User: The target is a GINS family protein of the DNA replication complex from Nitrosopumilaceae, possibly just one domain. Which site are we considering?

Target sequence: MENIKELIEEINSRKPKDYEKMSIKEVSNELHKVMEFEQMIVKKIKLFEDDHQEPDLIKYAKMIYKKIIERETSLIQETYLKKIDSQYLNS

Starting nanobody: QVQLQESGGGLVQPGGSLRLSCAASGSISSLKFVGWYRQAPGKQRELVAAITQFGFTFYADSVKGRFTISRDNAKNTVYLQMNSLKPEDTAVYYCTAYDEDEPGVYWGQGTQVTVSS

Co-folded model of the target and the binder:
Amino acid sequence: MENIKELIEEINSRKPKDYEKMSIKEVSNELHKVMEFEQMIVKKIKLFEDDHQEPDLIKYAKMIYKKIIERETSLIQETYLKKIDSQYLNS
Amino acid sequence: QVQLQESGGGLVQPGGSLRLSCAASGSISSLKFVGWYRQAPGKQRELVAAITQFGFTFYADSVKGRFTISRDNAKNTVYLQMNSLKPEDTAVYYCTAYDEDEPGVYWGQGTQVTVSS
Repeated sequence: MENIKELIEEINSRKPKDYEKMSIKEVSNELHKVMEFEQMIVKKIKLFEDDHQEPDLIKYAKMIYKKIIERETSLIQETYLKKIDSQYLNS
Repeated sequence: QVQLQESGGGLVQPGGSLRLSCAASGSISSLKFVGWYRQAPGKQRELVAAITQFGFTFYADSVKGRFTISRDNAKNTVYLQMNSLKPEDTAVYYCTAYDEDEPGVYWGQGTQVTVSS
């Protein structure tokens, strides 16, 4: 990842997985992966910001990654709760 | 192994507030999911609120804006702040936790919440 444009392309290329077909453990692992991805994005945006890369693209990247991460984490966690409820709690 | 103990239930009037606590015997920071369920007589248990190890929260639509779940890893405790209580909130409230490493759900013994004028 060498610049802000490449980071934006990576963020925009993300697609949700079919979490309904995963086990509880697999869905939990996906949440960890999304949180690690968010941490990587935050670190790279700061590096590019400190490197004075295109400030309008920095603002755009900050906006889109938050929306994508919020959407992905919400879907994953909703699926996770439904699976735990179905398997263990709502028998 | 995790053991959960609830406290903070009681009798309150409509519009009142209660704060439920769930103390864990093991480290709560290792739990992937901690939640509050409730069950009224003759009804199925329902999820009220949940919090993940990363602090993501979930609320049933019936309690959004009135209830707040939080966790204090230093005290090994999860809280449910219940405001603007209604008679339909009357139930036994159970703290639950899911530990992926020892698959299964841990339950507390429950604490009664009664909202009555």

Model: A mostly helical surface, spanning target residues I24 to M35 and S74 to S91. All structures and binding effects here come from computer prediction, not measurement. Numbering is sequential along each chain, without an antibody scheme. Substitutions are always in the nanobody, and each round is compared with the baseline, the best design so far.

User: Round 1 is T52L in CDR2 with E100I+V105P in CDR3. The starting nanobody has no reliable pose, so no contacts to go on. What happens?

Model: The trio is predicted to boost binding and becomes the baseline. A pose emerges with L52 against target Q77, Y80 and L81, I100 against I24 and K25, and P105 against Y88. Added nonpolar packing probably helps, though no single substitution can take the credit.

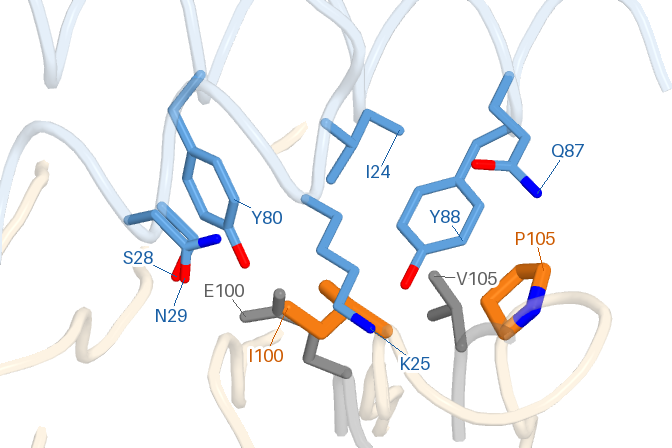
E100I+V105P near target I24, K25 and Y88, with old side chains gray, new ones orange and target residues blue. These views use one predicted model apiece and draw its polar contacts as dashes; only those that persist from model to model count as bonds in the text.

User: Round 2 is K32D+E102L. In CDR1, K32 makes a backbone hydrogen bond with target Y80, while E102 in CDR3 has no consistent partner.

Model: This pair is expected to help and is carried forward. D32 only grazes Y80, and L102 still lacks a partner. Framework Y37 and W107 gain target L89, although some packing on Y80 and Y88 disappears. The contacts offer no clear explanation.

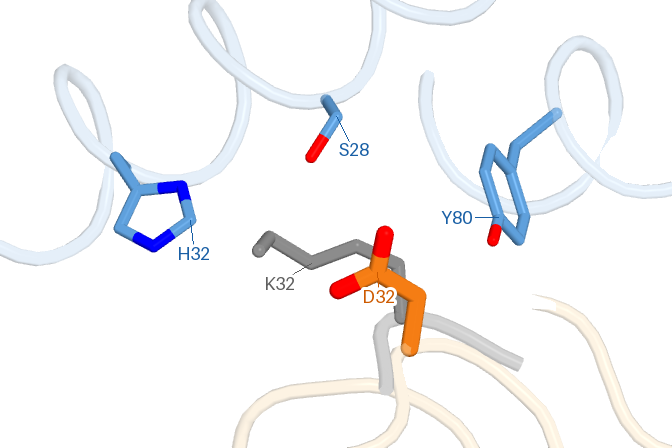
K32D beside target S28, H32 and Y80.

User: Round 3 tries F58L+Y98L+I100P. F58 in CDR2 rests on target L81, Y98 in CDR3 on I24, I84 and Y88, and I100 on K25.

Model: Predicted binding diminishes sharply, and no dependable pose remains. Leucine may be too small to span the patch Y98 covers, and proline could distort CDR3.

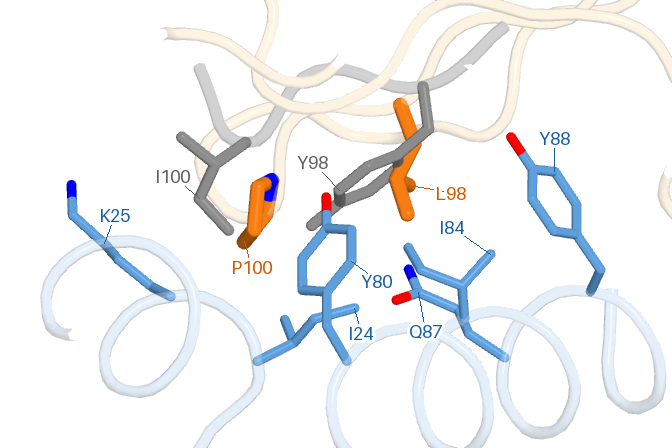
Y98L+I100P with target I24, K25, I84 and Y88.

User: What about F33E+F54T in round 4? F33 in CDR1 lies against target L81 and I84, and F54 in CDR2 against target L31, H32 and M35.

Model: It is computed to be strongly unfavorable, with no settled pose. In this baseline, replacing both rings with polar groups may remove too much nonpolar contact.

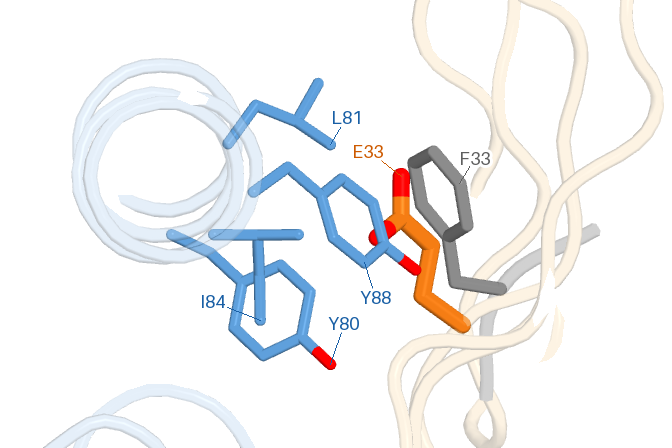
F33E near target Y80, L81, I84 and Y88.

User: Round 5 pairs F33E+P103G. F33 touches target L81 and I84, while P103 in CDR3 makes no lasting contact.

Model: Expected affinity falls steeply, and the placement becomes uncertain. Glycine may loosen the loop, but its effect cannot be separated from losing the ring.

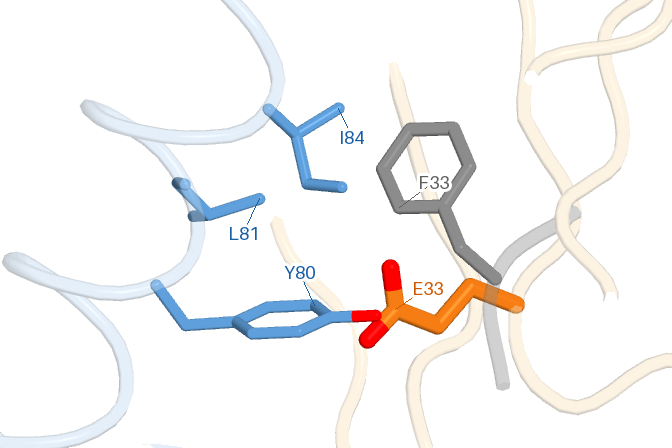
F33E, overlaid on the earlier pose, near target Y80, L81 and I84.

User: Round 6 is D32Y+Q53N+P105M. D32 brushes target Y80, Q53 in CDR2 hydrogen-bonds to S28, and P105 sits on Y88.

Model: These are expected to hurt badly, leaving no convincing pose. The shorter asparagine might not reach S28, and methionine gives up proline's backbone restraint.

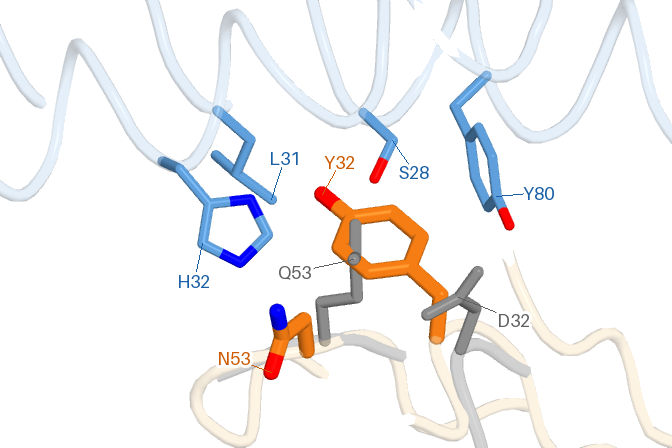
Q53N+D32Y beside target S28, H32 and Y80.

User: How does round 7, F33R+F56I+F58M, fare? F33 contacts target L81 and I84, F56 in CDR2 contacts M35, T73 and Q77, and F58 contacts L81.

Model: It is predicted to diminish binding. The nanobody docks differently, with R33 against target I69 and hydrogen-bonded to T73, I56 on K62, Y65 and K66, and M58 on K66 and E70. Removing these rings together probably weakens its hold around L81.

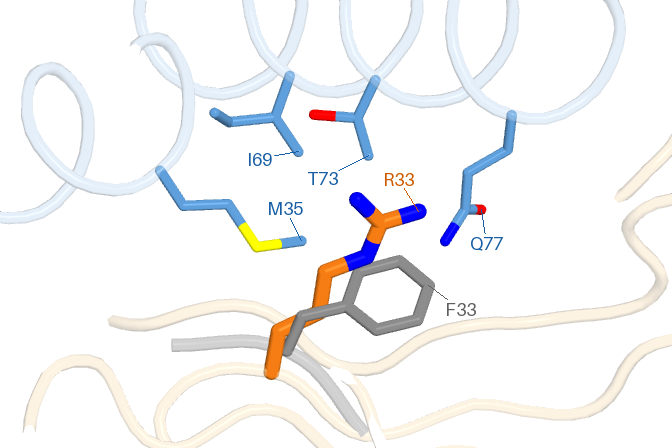
F33R near target I69 and T73, with the old binder overlaid on the new pose.

User: Round 8 brings Y98F+P105R. Y98 meets target I24, I84 and Y88, and P105 meets Y88.

Model: The combination is computed to be unfavorable. F98 keeps I84 and Y88 but loses I24, while R105 still touches Y88. Nanobody L52 slides from target Q77 and L81 to Y80. Losing the tyrosine hydroxyl or the rigid proline may unsettle the fit.

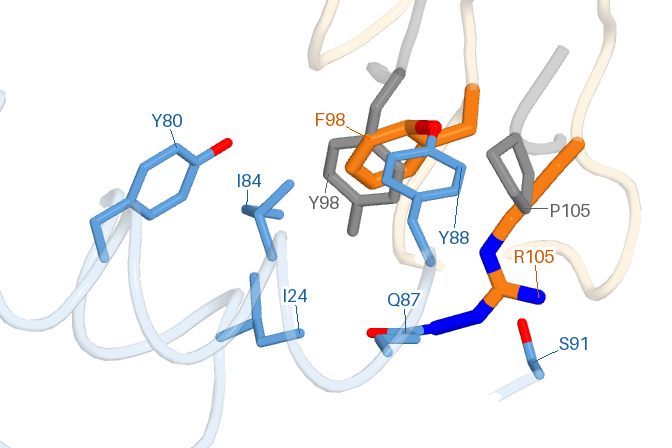
Y98F+P105R with target I24, I84 and Y88.

User: Round 9 is F54T+I100L+P105I. F54 covers target L31, H32 and M35, I100 touches K25, and P105 touches Y88.

Model: A large reduction in affinity is expected, with no trustworthy pose. Both CDR3 replacements are nonpolar, so shape may matter there, though F54T confounds that reading.

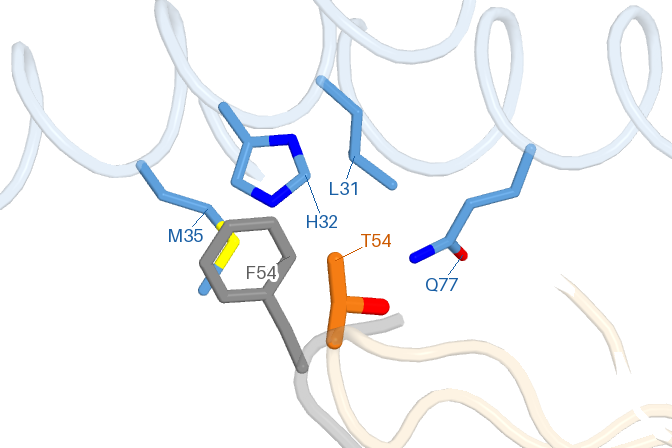
F54T near target L31, H32, M35 and Q77.

User: Round 10 combines F33E+F54T+F58K. F33 packs against target L81 and I84, F54 against L31, H32 and M35, and F58 against L81.

Model: This is predicted to boost binding greatly and becomes the baseline. The pose shifts. E33 lies against target I84 and Y88 and hydrogen-bonds to Y88, T54 touches M35 and hydrogen-bonds to Q77, and K58 rests on L81. Nanobody D32 gains a hydrogen bond to Y80, while Q53 loses its bond to S28.

F58K is the only difference from round 4, so it is decisive in this combination. Its L81 contact does not explain why, but it may permit a pose in which the other polar groups find partners.

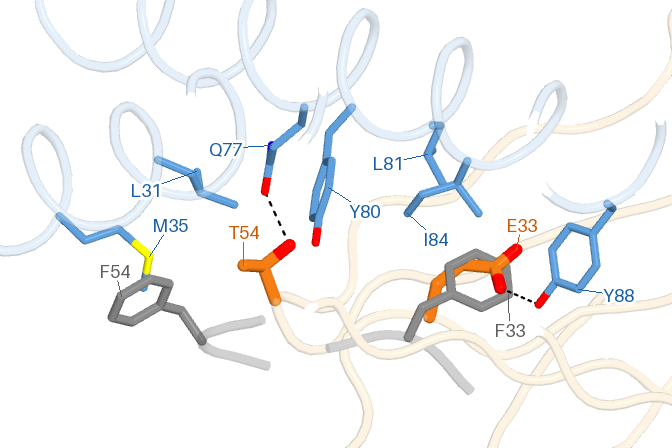
F33E+F54T among target M35, Q77, I84 and Y88.

User: Round 11 tests F56L+A97S. F56 now lies across target Q77, E78 and L81, and A97 in CDR3 makes a backbone hydrogen bond with Y88.

Model: The pair is expected to hurt severely, and the pose is no longer reliable. Leucine lacks the ring's broad face, and serine might disturb the packing near Y88.

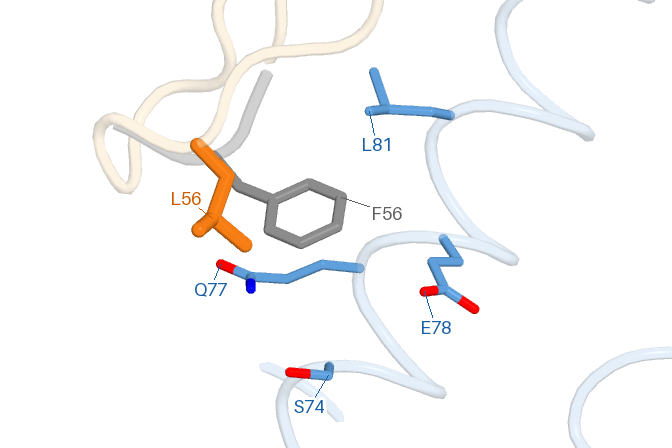
F56L, overlaid on the earlier pose, near target Q77, E78 and L81.

User: Round 12 is E33R+T96I+I100L. E33 and CDR3's T96 both touch and hydrogen-bond to target Y88. E33 also meets I84, and I100 meets I24 and K25.

Model: Computed binding diminishes markedly. R33 packs against target L81 and I84 and forms a salt bridge with D85, I96 still touches Y88, and L100 keeps only I24. Both substituted hydrogen-bond partners of Y88 lose that bond, which probably outweighs the new charge pair.

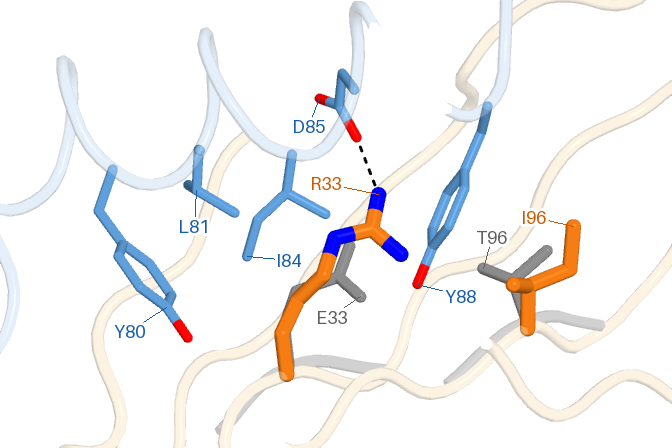
E33R+T96I around target I84, D85 and Y88.

User: And E33F+L52T+I100E in round 13? E33 engages target I84 and Y88, L52 engages Q77, Y80 and L81, and I100 engages I24 and K25.

Model: Restoring these starting residues is computed to be highly unfavorable, and no firm pose survives. The likely cost is a lost bond to Y88 along with weaker nonpolar packing.

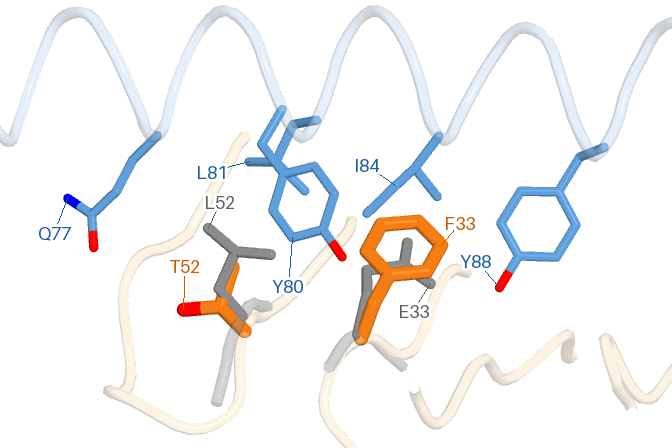
E33F+L52T, overlaid on the earlier pose, near target Q77, Y80, L81 and Y88.

User: Round 14 is T54P+P105G. T54 touches target M35 and hydrogen-bonds to Q77, while P105 rests on Q87, Y88 and S91.

Model: These are expected to reduce affinity greatly, with the docking left unresolved. Proline has no hydroxyl for Q77, and glycine offers no side chain for Y88, so either could be responsible.

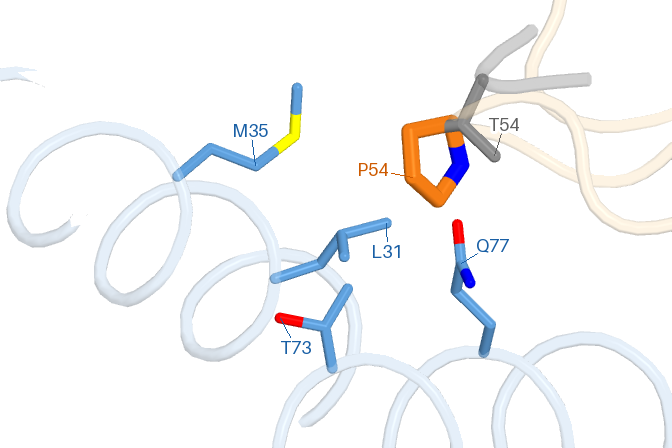
T54P, overlaid on the earlier pose, near target M35 and Q77.

User: Round 15 tries D32M+I100W+P105Y. D32 touches and hydrogen-bonds to target Y80, I100 contacts I24 and K25, and P105 contacts Q87, Y88 and S91.

Model: The prediction is for much diminished binding, without a credible pose. Methionine is a poor hydrogen-bond partner, and the large rings may crowd places that suit compact side chains.

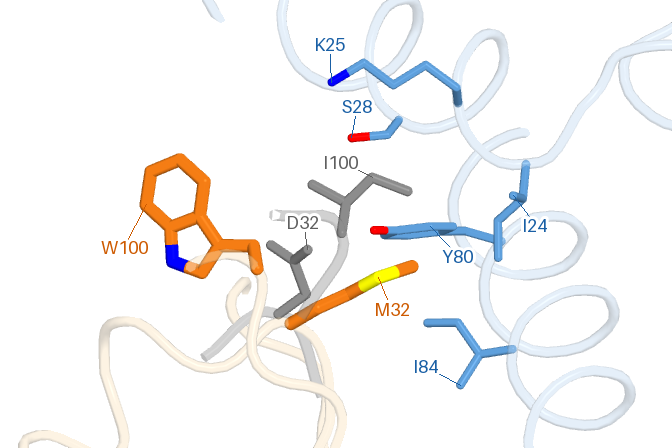
I100W+D32M, overlaid on the earlier pose, near target I24, K25 and Y80.

User: What does E33F+I100E do in round 16? E33 packs against target I84 and Y88, bonding to the latter, and I100 sits on I24 and K25.

Model: It is expected to hurt considerably. F33 meets target L81, I84 and L89, while E100 merely skims K25 and S28. Nanobody Y37 and T96 both lose Y88, and new bonds from framework R45 to target L89 and N90 apparently cannot compensate. Unlike in round 13, a pose persists, suggesting that L52 helps hold it.

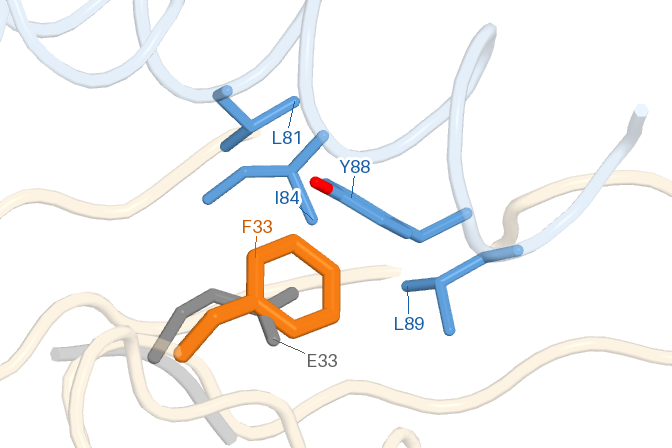
E33F with target L81, I84, Y88 and L89.

User: Round 17 is E33R+P105I. E33 contacts target I84 and hydrogen-bonds to Y88, and P105 touches Q87, Y88 and S91.

Model: This comes out as strongly unfavorable in the computation. R33 again pairs with target D85, K58 gains a salt bridge to E78, and I105 keeps Q87 and Y88. However, nanobody positions 33, 96 and 98 all lose their hydrogen bonds to Y88, which seem more valuable than the salt bridges.

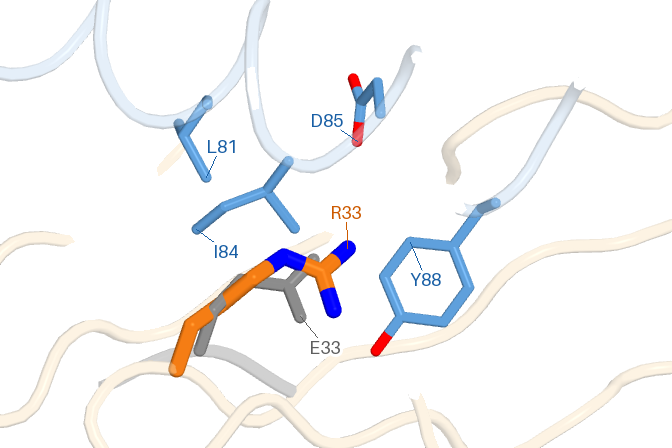
E33R beside target L81, I84, D85 and Y88.

User: Round 18 is T96S+Y106G. T96 packs against and hydrogen-bonds to target Y88, which Y106 in CDR3 only brushes.

Model: Affinity is expected to drop. S96 preserves both interactions and G106 remains marginal, but nanobody Y98 stops packing against Y88. The trimmed side chains may have been supporting the loop's shape.

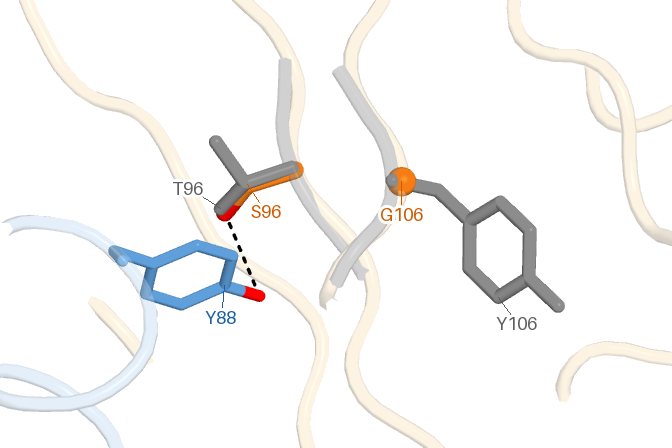
T96S+Y106G next to target Y88.

User: Round 19 is F56S+T96R+I100V. F56 covers target Q77, E78 and L81, T96 bonds to Y88, and I100 contacts I24 and K25.

Model: The set is predicted to diminish binding drastically, and no clear pose is found. Serine and valine offer less packing surface, while arginine may be too long for the space beside Y88.

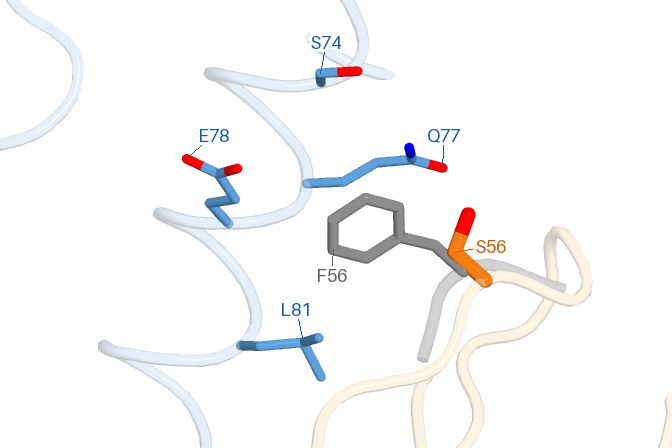
F56S, overlaid on the earlier pose, near target Q77, E78 and L81.

User: Which design is best overall?

Model: The round 10 design, carrying K32D+F33E+T52L+F54T+F58K+E100I+E102L+V105P. It is predicted to bind far better than the start, with a confidently modelled interface.

Its sequence: QVQLQESGGGLVQPGGSLRLSCAASGSISSLDEVGWYRQAPGKQRELVAAILQTGFTKYADSVKGRFTISRDNAKNTVYLQMNSLKPEDTAVYYCTAYDIDLPGPYWGQGTQVTVSS

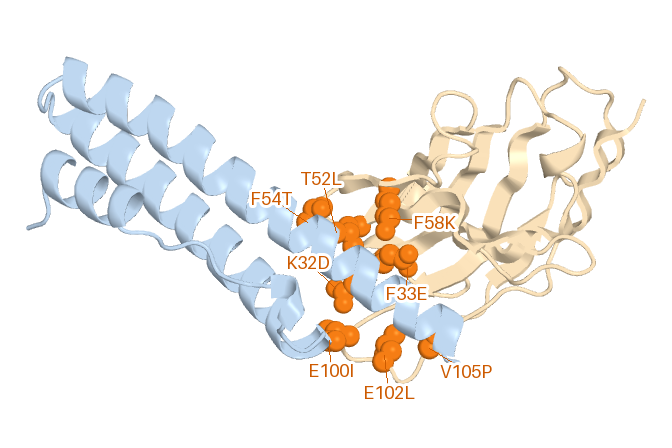
The whole final complex, with the target pale blue, the binder pale orange and side chains that differ from the start as orange spheres.

User: So what does this target want from a binder?

Model: The predictions favor surrounding target Y88 with both hydrogen bonds and packing. The nanobody bonds to it through E33, the small hydroxyl side chain of T96, and backbone contacts at A97 and Y98. Y37, Y98, the compact P105 and W107 pack against it, and Y37 also bonds to target D85.

Along target Q77 to L81, they favor nonpolar L52 and aromatic F56, flanked by short polar residues: D32 for target Y80 and T54 for Q77. K58 is favored alongside E33 and T54, a pair that fares poorly without it. Near target I24 and K25, the preferred cover is the ring of Y98 and the branched side chain of I100.

The predictions argue against trading Y88 hydrogen bonds for salt bridges, shrinking F56 or Y98, charging position 100, or replacing P105. Because every round changes several residues, these preferences apply most firmly to the combinations tried.